Mutating a minibinder against a winged helix-turn-helix domain

The target was a winged helix-turn-helix domain-containing protein from an unclassified Micromonospora.

Target sequence: MLSFGDVRLDETGRRAWIGNRLSAARLGWREFLVLRVLVQARGLPCTAERIWHAMPAAMRPPRTNQIGVIIHRLRARLGRELIVTGGGGWRVADAERPEPVRLSPPDAT

Starting binder sequence: SEEERKARYKRAMAKINENLDRASALLKKTTDPKKRKEVGALADSLLDMLDEMEDNGERVSDEIEARLEAVSKKIEALEKQ

Structure prediction before any mutation:
């Protein structure tokens, strides 16, 4: 089972556990594959291009611009704070910002 | 026939991906939270249809085609706002 930060993945069931939640979220194929790339990167930001190339060819969208749509859905389903935008891409949160609500976003960039 | 099934699947895939590109473009240029939520829901429906077809042996139902047509019209309407 792959894990990083608050995310634990079950590849067989297309499921993810977030934090201490008692039940897993069941994901779509492309959602799961994108999240898996981010978990495997272990907090390093992944560009849309890197995520796209890491996906199985049969599941890749025709263009990398759809990766942002999939991220938008992941955020809506798993929590807006789970995936952080930065470094030209996205990463799973666990780095230096454990409490994002108290941060001063414009001052912190 | 198998050839007709594959052709139908190919056409649905192309139309879904076209509308996902349009939804992506709308999300990049739209700042209104209400419109972003609406575009997001349409994109979610497109992704659900992909998963449904792939879970069902790459088959397209009449119901999926009707959903796809409805989503396409809603995206077109949002582009004109």
């Amino acid at each position: 089972m792959l894990s990083f930060g608050d995310v634990r993945l079950d590849e067989t069931g297309r499921r993810a556990w977030i934090g201490n939640r008692l039940s897993a979220a069941r994901l779509g194929w492309r959602e799961f594959l994108v999240l898996r790339v981010l978990v495997q990167a272990r907090g390093l930001p992944c560009t849309a291009e890197r995520i796209w190339h890491a996906m199985p060819a049969a599941m890749r969208p025709p263009r990398t611009n759809q990766i942002g749509v999939i991220i938008h859905r992941l955020r809506a389903r798993l929590g807006r704070e789970l995936i952080v935008t930065g470094g030209g891409g996205w990463r799973v949160a666990d780095a230096e910002r454990p409490e994002p609500v108290r941060l001063s976003p414009p001052d912190a960039t | 026939s198998e050839e007709e099934r594959k052709a139908r699947y190919k056409r649905a895939m192309a139309k879904i991906n076209e509308n996902l590109d349009r939804a992506s473009a709308l999300l990049k240029k739209t700042t209104d939270p209400k419109k972003r939520k609406e575009v997001g829901a349409l994109a979610d429906s497109l992704l659900d249809m992909l998963d449904e077809m792939e879970d069902n042996g790459e088959r397209v139902s009449d119901e999926i085609e009707a959903r796809l047509e409805a989503v396409s019209k809603k995206i077109e309407a949002l582009e004109k706002q």

All structures and binding effects described here were computed, not measured.

The model suggested that phenylalanine in place of Asp44, on the binder's second helix, left affinity far lower than before. The aspartate had packed against the target's Arg73 and formed a salt bridge with it. The variant could not be placed reliably, perhaps because a bulky ring suited this polar spot poorly. The starting design remained the baseline.

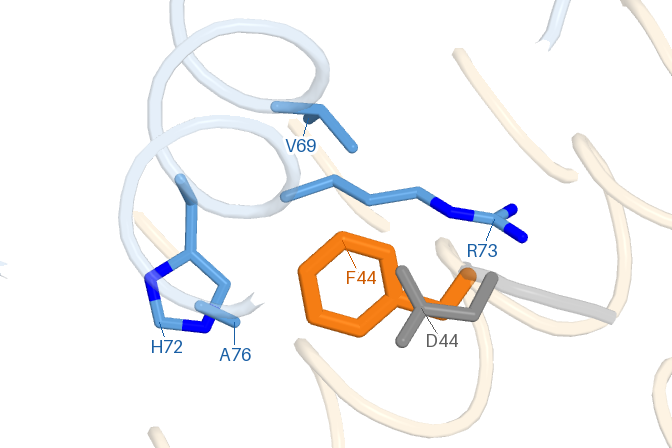
Phenylalanine in place of Asp44 near the target's His72 and Arg73, with the old side chain gray, the new one orange and target residues blue. Throughout, dashed lines are the polar contacts of just the one model drawn; the text counts only contacts that most of the models share.

With glutamine in place of Glu54 and valine in place of Asp55, binding was likely to be much poorer. These second-helix acids had formed salt bridges with the target's Arg30 and Arg14, respectively, and Asp55 had hydrogen-bonded to its Trp29. No dependable complex emerged. Lost charge pairing was a plausible cause, though neither mutation was tested alone.

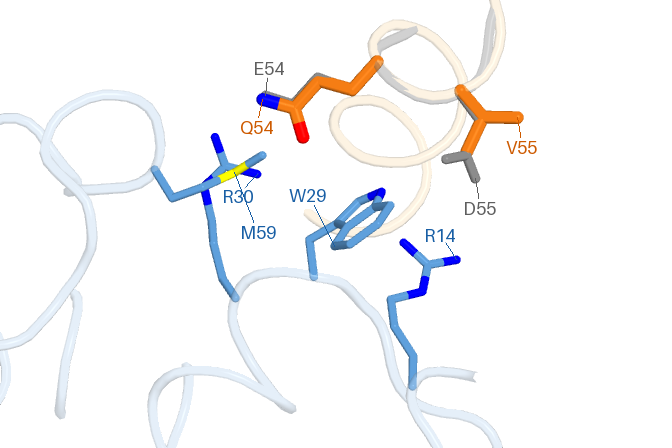
Glutamine and valine at binder positions 54 and 55, overlaid on the earlier pose, with the target's Arg14, Trp29 and Arg30.

Together, glycines in place of Ser24 and Ala43 appeared to favor binding strongly in the prediction. Ser24, on the first helix, had hydrogen-bonded to the backbone of the target's Asn65, while Ala43, on the second, only grazed its Val69. Both glycines made little contact, but the binder's Leu27 now packed against Val69, its Lys28 bonded to Asn65 and its Asp21 met the target's Arg63, although some other contacts disappeared. Removing side chains may have let the helices settle differently. This variant became the baseline.

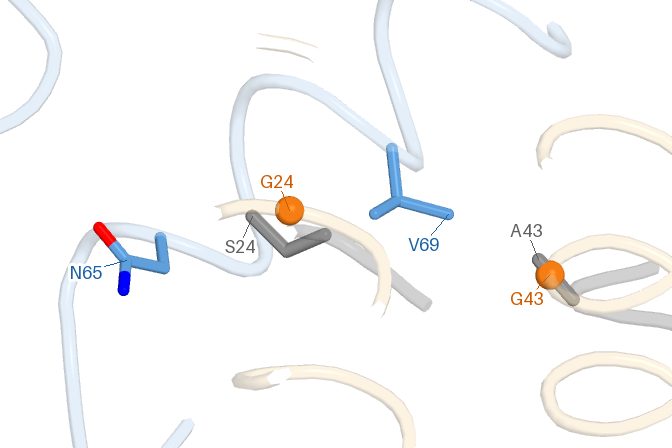
Glycines in place of Ser24 and Ala43, with the target's Asn65 and Val69.

Against that baseline, glutamine in place of Leu27 with isoleucine in place of Leu47 was predicted to be far worse. Leu27 had rested on the target's Val69 and His72, and Leu47 on its Ile70 and Arg73. The variant had no trustworthy placement. Either added polarity or altered branching could have spoiled this largely hydrophobic patch.

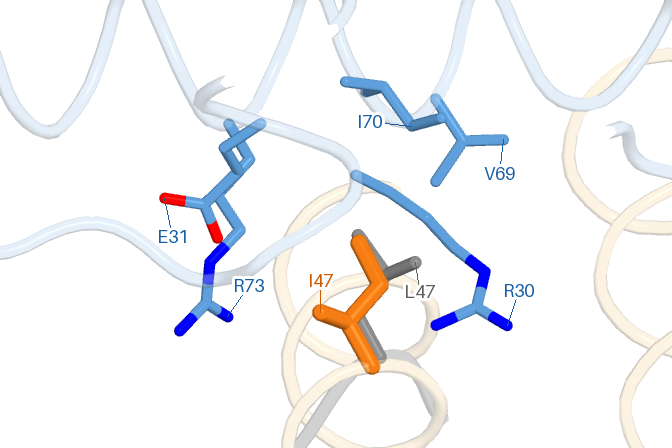
Isoleucine in place of Leu47, overlaid on the earlier pose, with the target's Val69, Ile70 and Arg73.

According to the model, phenylalanine in place of Leu20 with tyrosine in place of Arg36 lowered affinity sharply. Leu20, on the first helix, had packed against the target's Gln66 and Val69, whereas Arg36 only brushed its His72. No convincing arrangement was found, possibly because a ring did not fit the leucine's space, although the tyrosine could also have contributed.

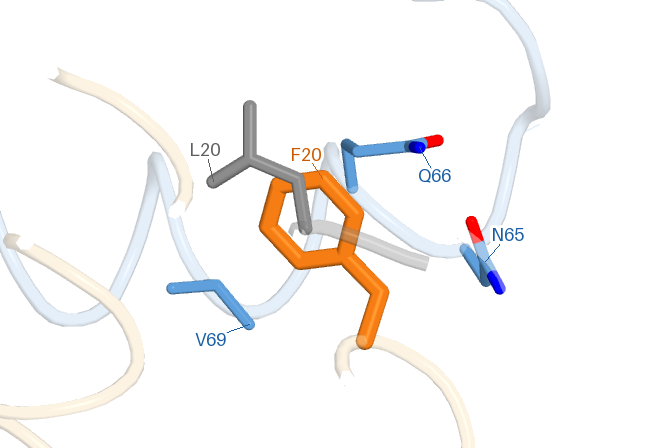
Phenylalanine in place of Leu20, with the target's Asn65, Gln66 and Val69.

If glutamine in place of Leu27 was combined with proline in place of Leu47, much poorer binding was expected. The leucines' packing around the target's Val69 and Ile70 gave way to an uncertain complex. Proline tends to disrupt helices, but the glutamine shared with the earlier double mutation could have explained both results.

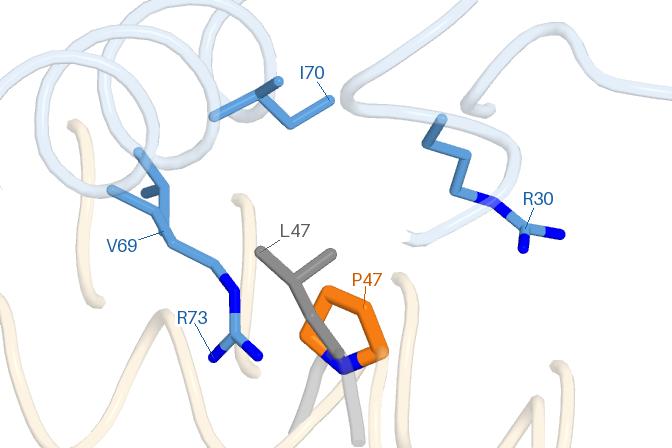
Proline in place of Leu47, overlaid on the earlier pose, with the target's Val69, Ile70 and Arg73.

Taken on its own, glutamate in place of Asp21 appeared to disfavor modelled binding heavily. The longer acid kept its packing against the target's Arg63 and added a salt bridge there and a backbone hydrogen bond with Asn65. However, the binder's Asn17 and Lys28 lost hydrogen bonds to the target's Gln66 and Asn65, respectively. The extra length may have disturbed this polar network.

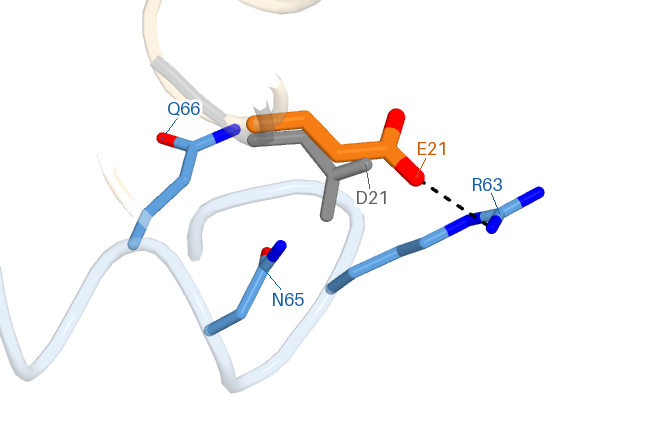
Glutamate in place of Asp21, with the target's Arg63, Asn65 and Gln66.

Isoleucine in place of Ala25, glutamate in place of Lys28 and glutamine in place of Arg36 were together predicted to be worse than the baseline. Binder positions 25 and 36 stayed marginal, while position 28 lost its hydrogen bond to the target's Asn65. That loss may have mattered, despite a new salt bridge from the binder's Asp21 to the target's Arg63.

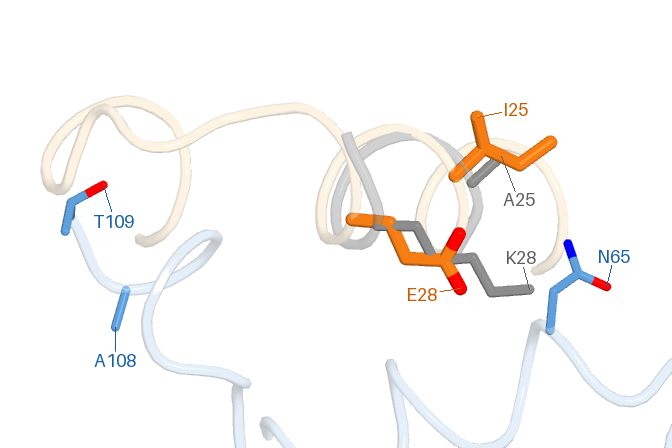
Isoleucine in place of Ala25 and glutamate in place of Lys28, with the target's Asn65, Ala108 and Thr109.

The model indicated that threonine in place of Leu20 left affinity far lower, and it found no reliable complex. Threonine is shorter and more polar, and probably could not reproduce the leucine's packing against the target's Gln66 and Val69. With the earlier phenylalanine variant, this suggested a need for leucine's particular shape.

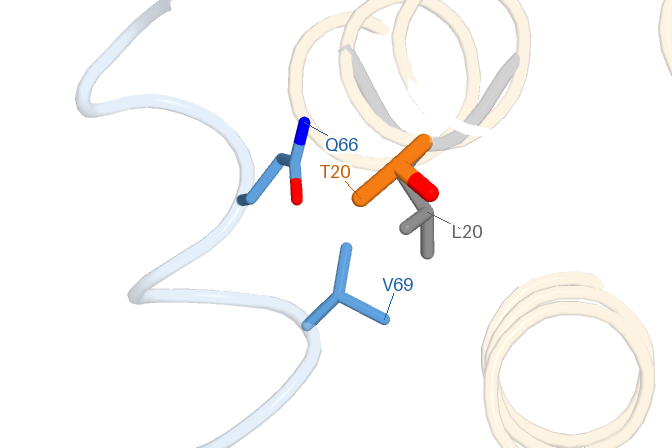
Threonine in place of Leu20, overlaid on the earlier pose, with the target's Gln66 and Val69.

With glutamate in place of Asp44, binding was likely to be comparable. The new side chain still packed against the target's Arg73 but traded the salt bridge for a hydrogen bond to its His72. The bridge therefore seemed replaceable. The baseline kept its aspartate.

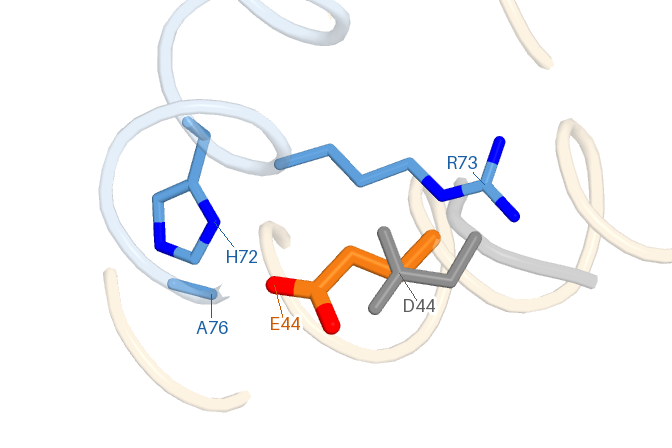
Glutamate in place of Asp44, with the target's His72, Arg73 and Ala76.

As a pair, isoleucine in place of Leu27 and methionine in place of Leu50 appeared to disfavor predicted binding strongly. Position 27 still lay against the target's Val69 and His72, and position 50 against its Arg30. These unchanged contacts did not explain the drop.

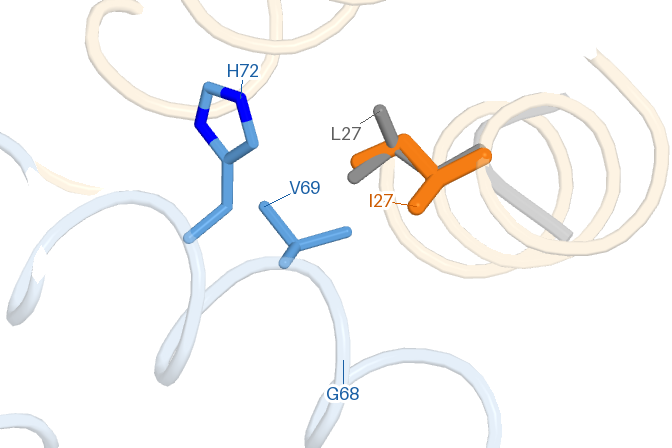
Isoleucine in place of Leu27, with the target's Gly68, Val69 and His72.

Glycine in place of Asn17 with glutamate in place of Ala23 was computed to be far worse than the baseline. Asn17 had packed against the target's loop residue Pro62 and hydrogen-bonded to its Gln66, while Ala23 sat at the edge of its Val69. The variant's position was uncertain. Losing the amide or putting a charge beside valine could each have been responsible.

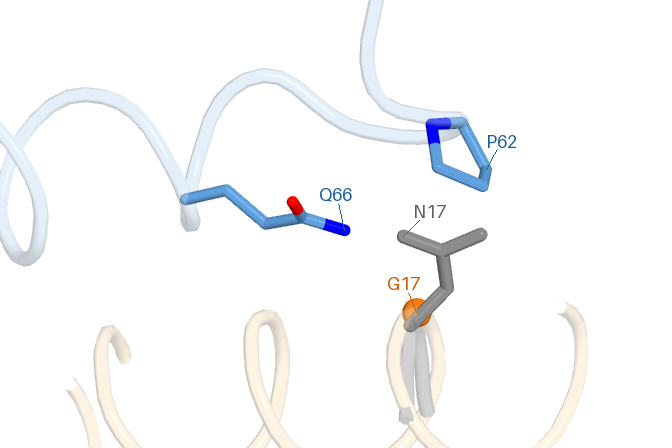
Glycine in place of Asn17, overlaid on the earlier pose, with the target's Pro62 and Gln66.

In the model, glutamate in place of Asp21, isoleucine in place of Ala23 and asparagine in place of Lys28 left affinity much lower. The glutamate bridged to the target's Arg63 and the isoleucine packed against its Val69, but Asn28 had no lasting contact, and the binder's Asn17 again lost a bond to the target's Gln66. The glutamate, already unfavorable alone, may have sufficed to cause this.

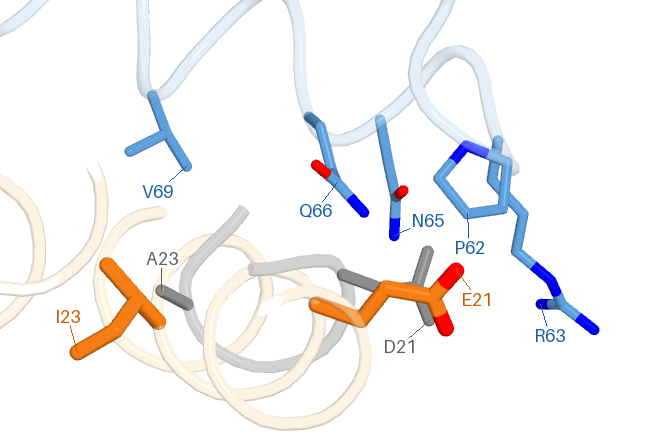
Glutamate in place of Asp21 and isoleucine in place of Ala23, with the target's Arg63, Gln66 and Val69.

With serine in place of Asp44, binding was likely to be better. Serine gave up the salt bridge to the target's Arg73 but kept the packing and made a backbone hydrogen bond with it, while the binder's Asp21 gained a salt bridge to the target's Arg63. Considering phenylalanine and glutamate too, a small polar residue seemed to suit position 44, with no charge required. This variant became the baseline.

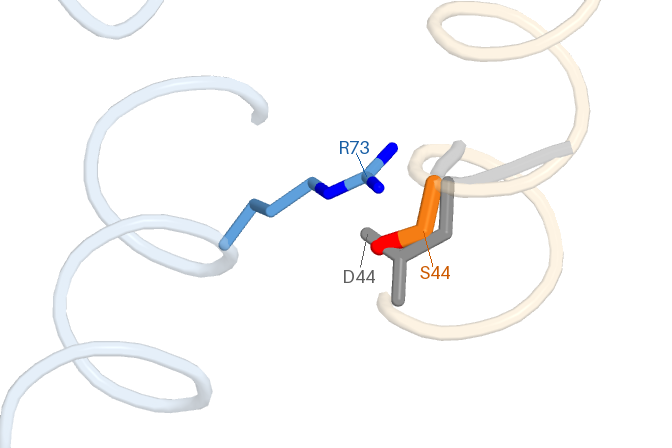
Serine in place of Asp44, with the target's Arg73.

Taken together, valine in place of Ile16, asparagine in place of Asp21 and aspartate in place of Ala25 appeared to favor computed binding. Position 16 stayed clear of the target. Asn21 lost the salt bridge but still packed against the target's Arg63, kept a backbone hydrogen bond with Asn65 and bonded to Gln66. Asp25 turned a glancing contact with Asn65 into a hydrogen bond. These polar pairings may have outweighed a new like-charge approach between the binder's Asp51 and the target's Glu31. No mutation could be credited individually, and all three entered the baseline.

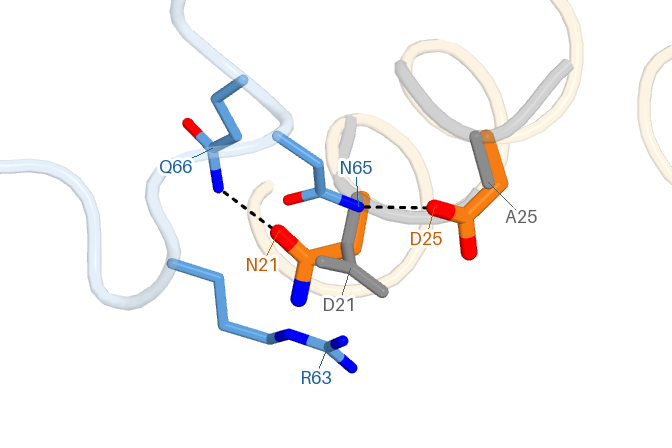
Asparagine in place of Asp21 and aspartate in place of Ala25, with the target's Arg63, Asn65 and Gln66.

Relative to this baseline, leucine in place of Asn21 was predicted to be far worse. The backbone hydrogen bond with the target's Asn65 survived, but the packing against Arg63 and the bond to Gln66 vanished. Since glutamate had also fared badly, the position seemed to need a side chain both short and polar.

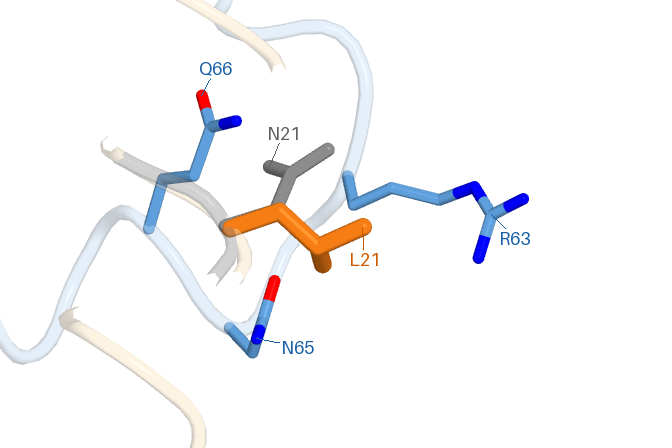
Leucine in place of Asn21, with the target's Arg63, Asn65 and Gln66.

The model suggested that glutamine in place of Gly24 with aspartate in place of Glu54 greatly reduced affinity. Asp54 retained the salt bridge to the target's Arg30, and Gln24 gained contacts with its Gly68 and Val69. However, the binder's Asn17 and Asn21 both lost hydrogen bonds to the target's Gln66. Bulk at position 24 may have displaced the first helix, though the shortened acid was not ruled out.

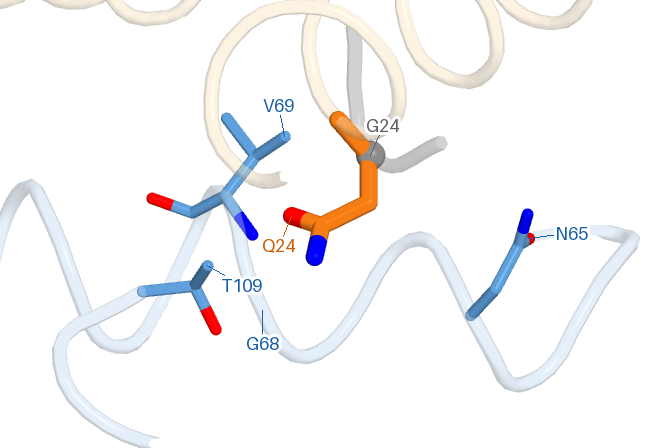
Glutamine in place of Gly24, with the target's Asn65, Gly68 and Val69.

With tyrosine in place of Ala23, binding was expected to be far poorer. Alanine had only skimmed the target's Val69, and the variant had no credible placement. The ring was probably too large, consistent with the poor results of variants carrying glutamate or isoleucine there.

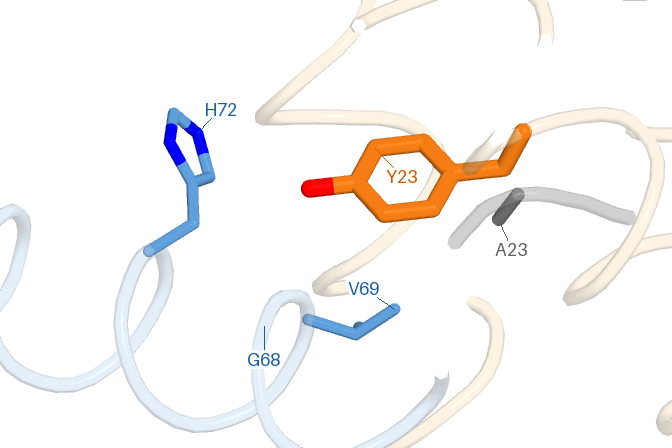
Tyrosine in place of Ala23, with the target's Gly68, Val69 and His72.

The best design overall carried Val16, Asn21, Gly24, Asp25, Gly43 and Ser44. It was predicted to bind far better than the starting design, through a confidently modelled interface.

Final binder sequence: SEEERKARYKRAMAKVNENLNRAGDLLKKTTDPKKRKEVGALGSSLLDMLDEMEDNGERVSDEIEARLEAVSKKIEALEKQ

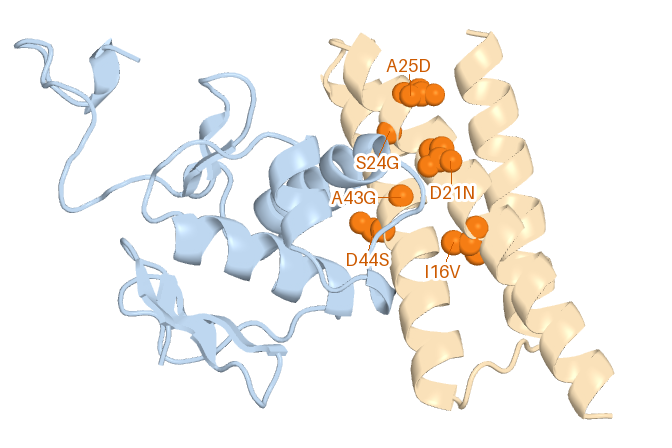
The final complex, with the target pale blue, the binder pale orange and side chains differing from the start as orange spheres.

Overall, the predictions favored short polar binder residues at 17, 21 and 25, facing the target's Pro62, Arg63, Asn65 and Gln66. They favored keeping binder leucines at 20, 27, 47 and 50, against the target's Gln66, Val69, Ile70 and Arg30, though only Leu20 was tested alone. Near the target's Arg73, serine was preferred at binder position 44, alongside the untested Asp48 salt bridge. The binder's Glu54 and Asp55 seemed worth retaining for the target's Arg30 and Trp29. Small residues were favored at binder positions 23, 24 and 43, around the target's Val69. The predictions argued against aromatic rings at 23 or 44, long or hydrophobic side chains at 21, and new contacts gained at the expense of hydrogen bonds to the target's Gln66.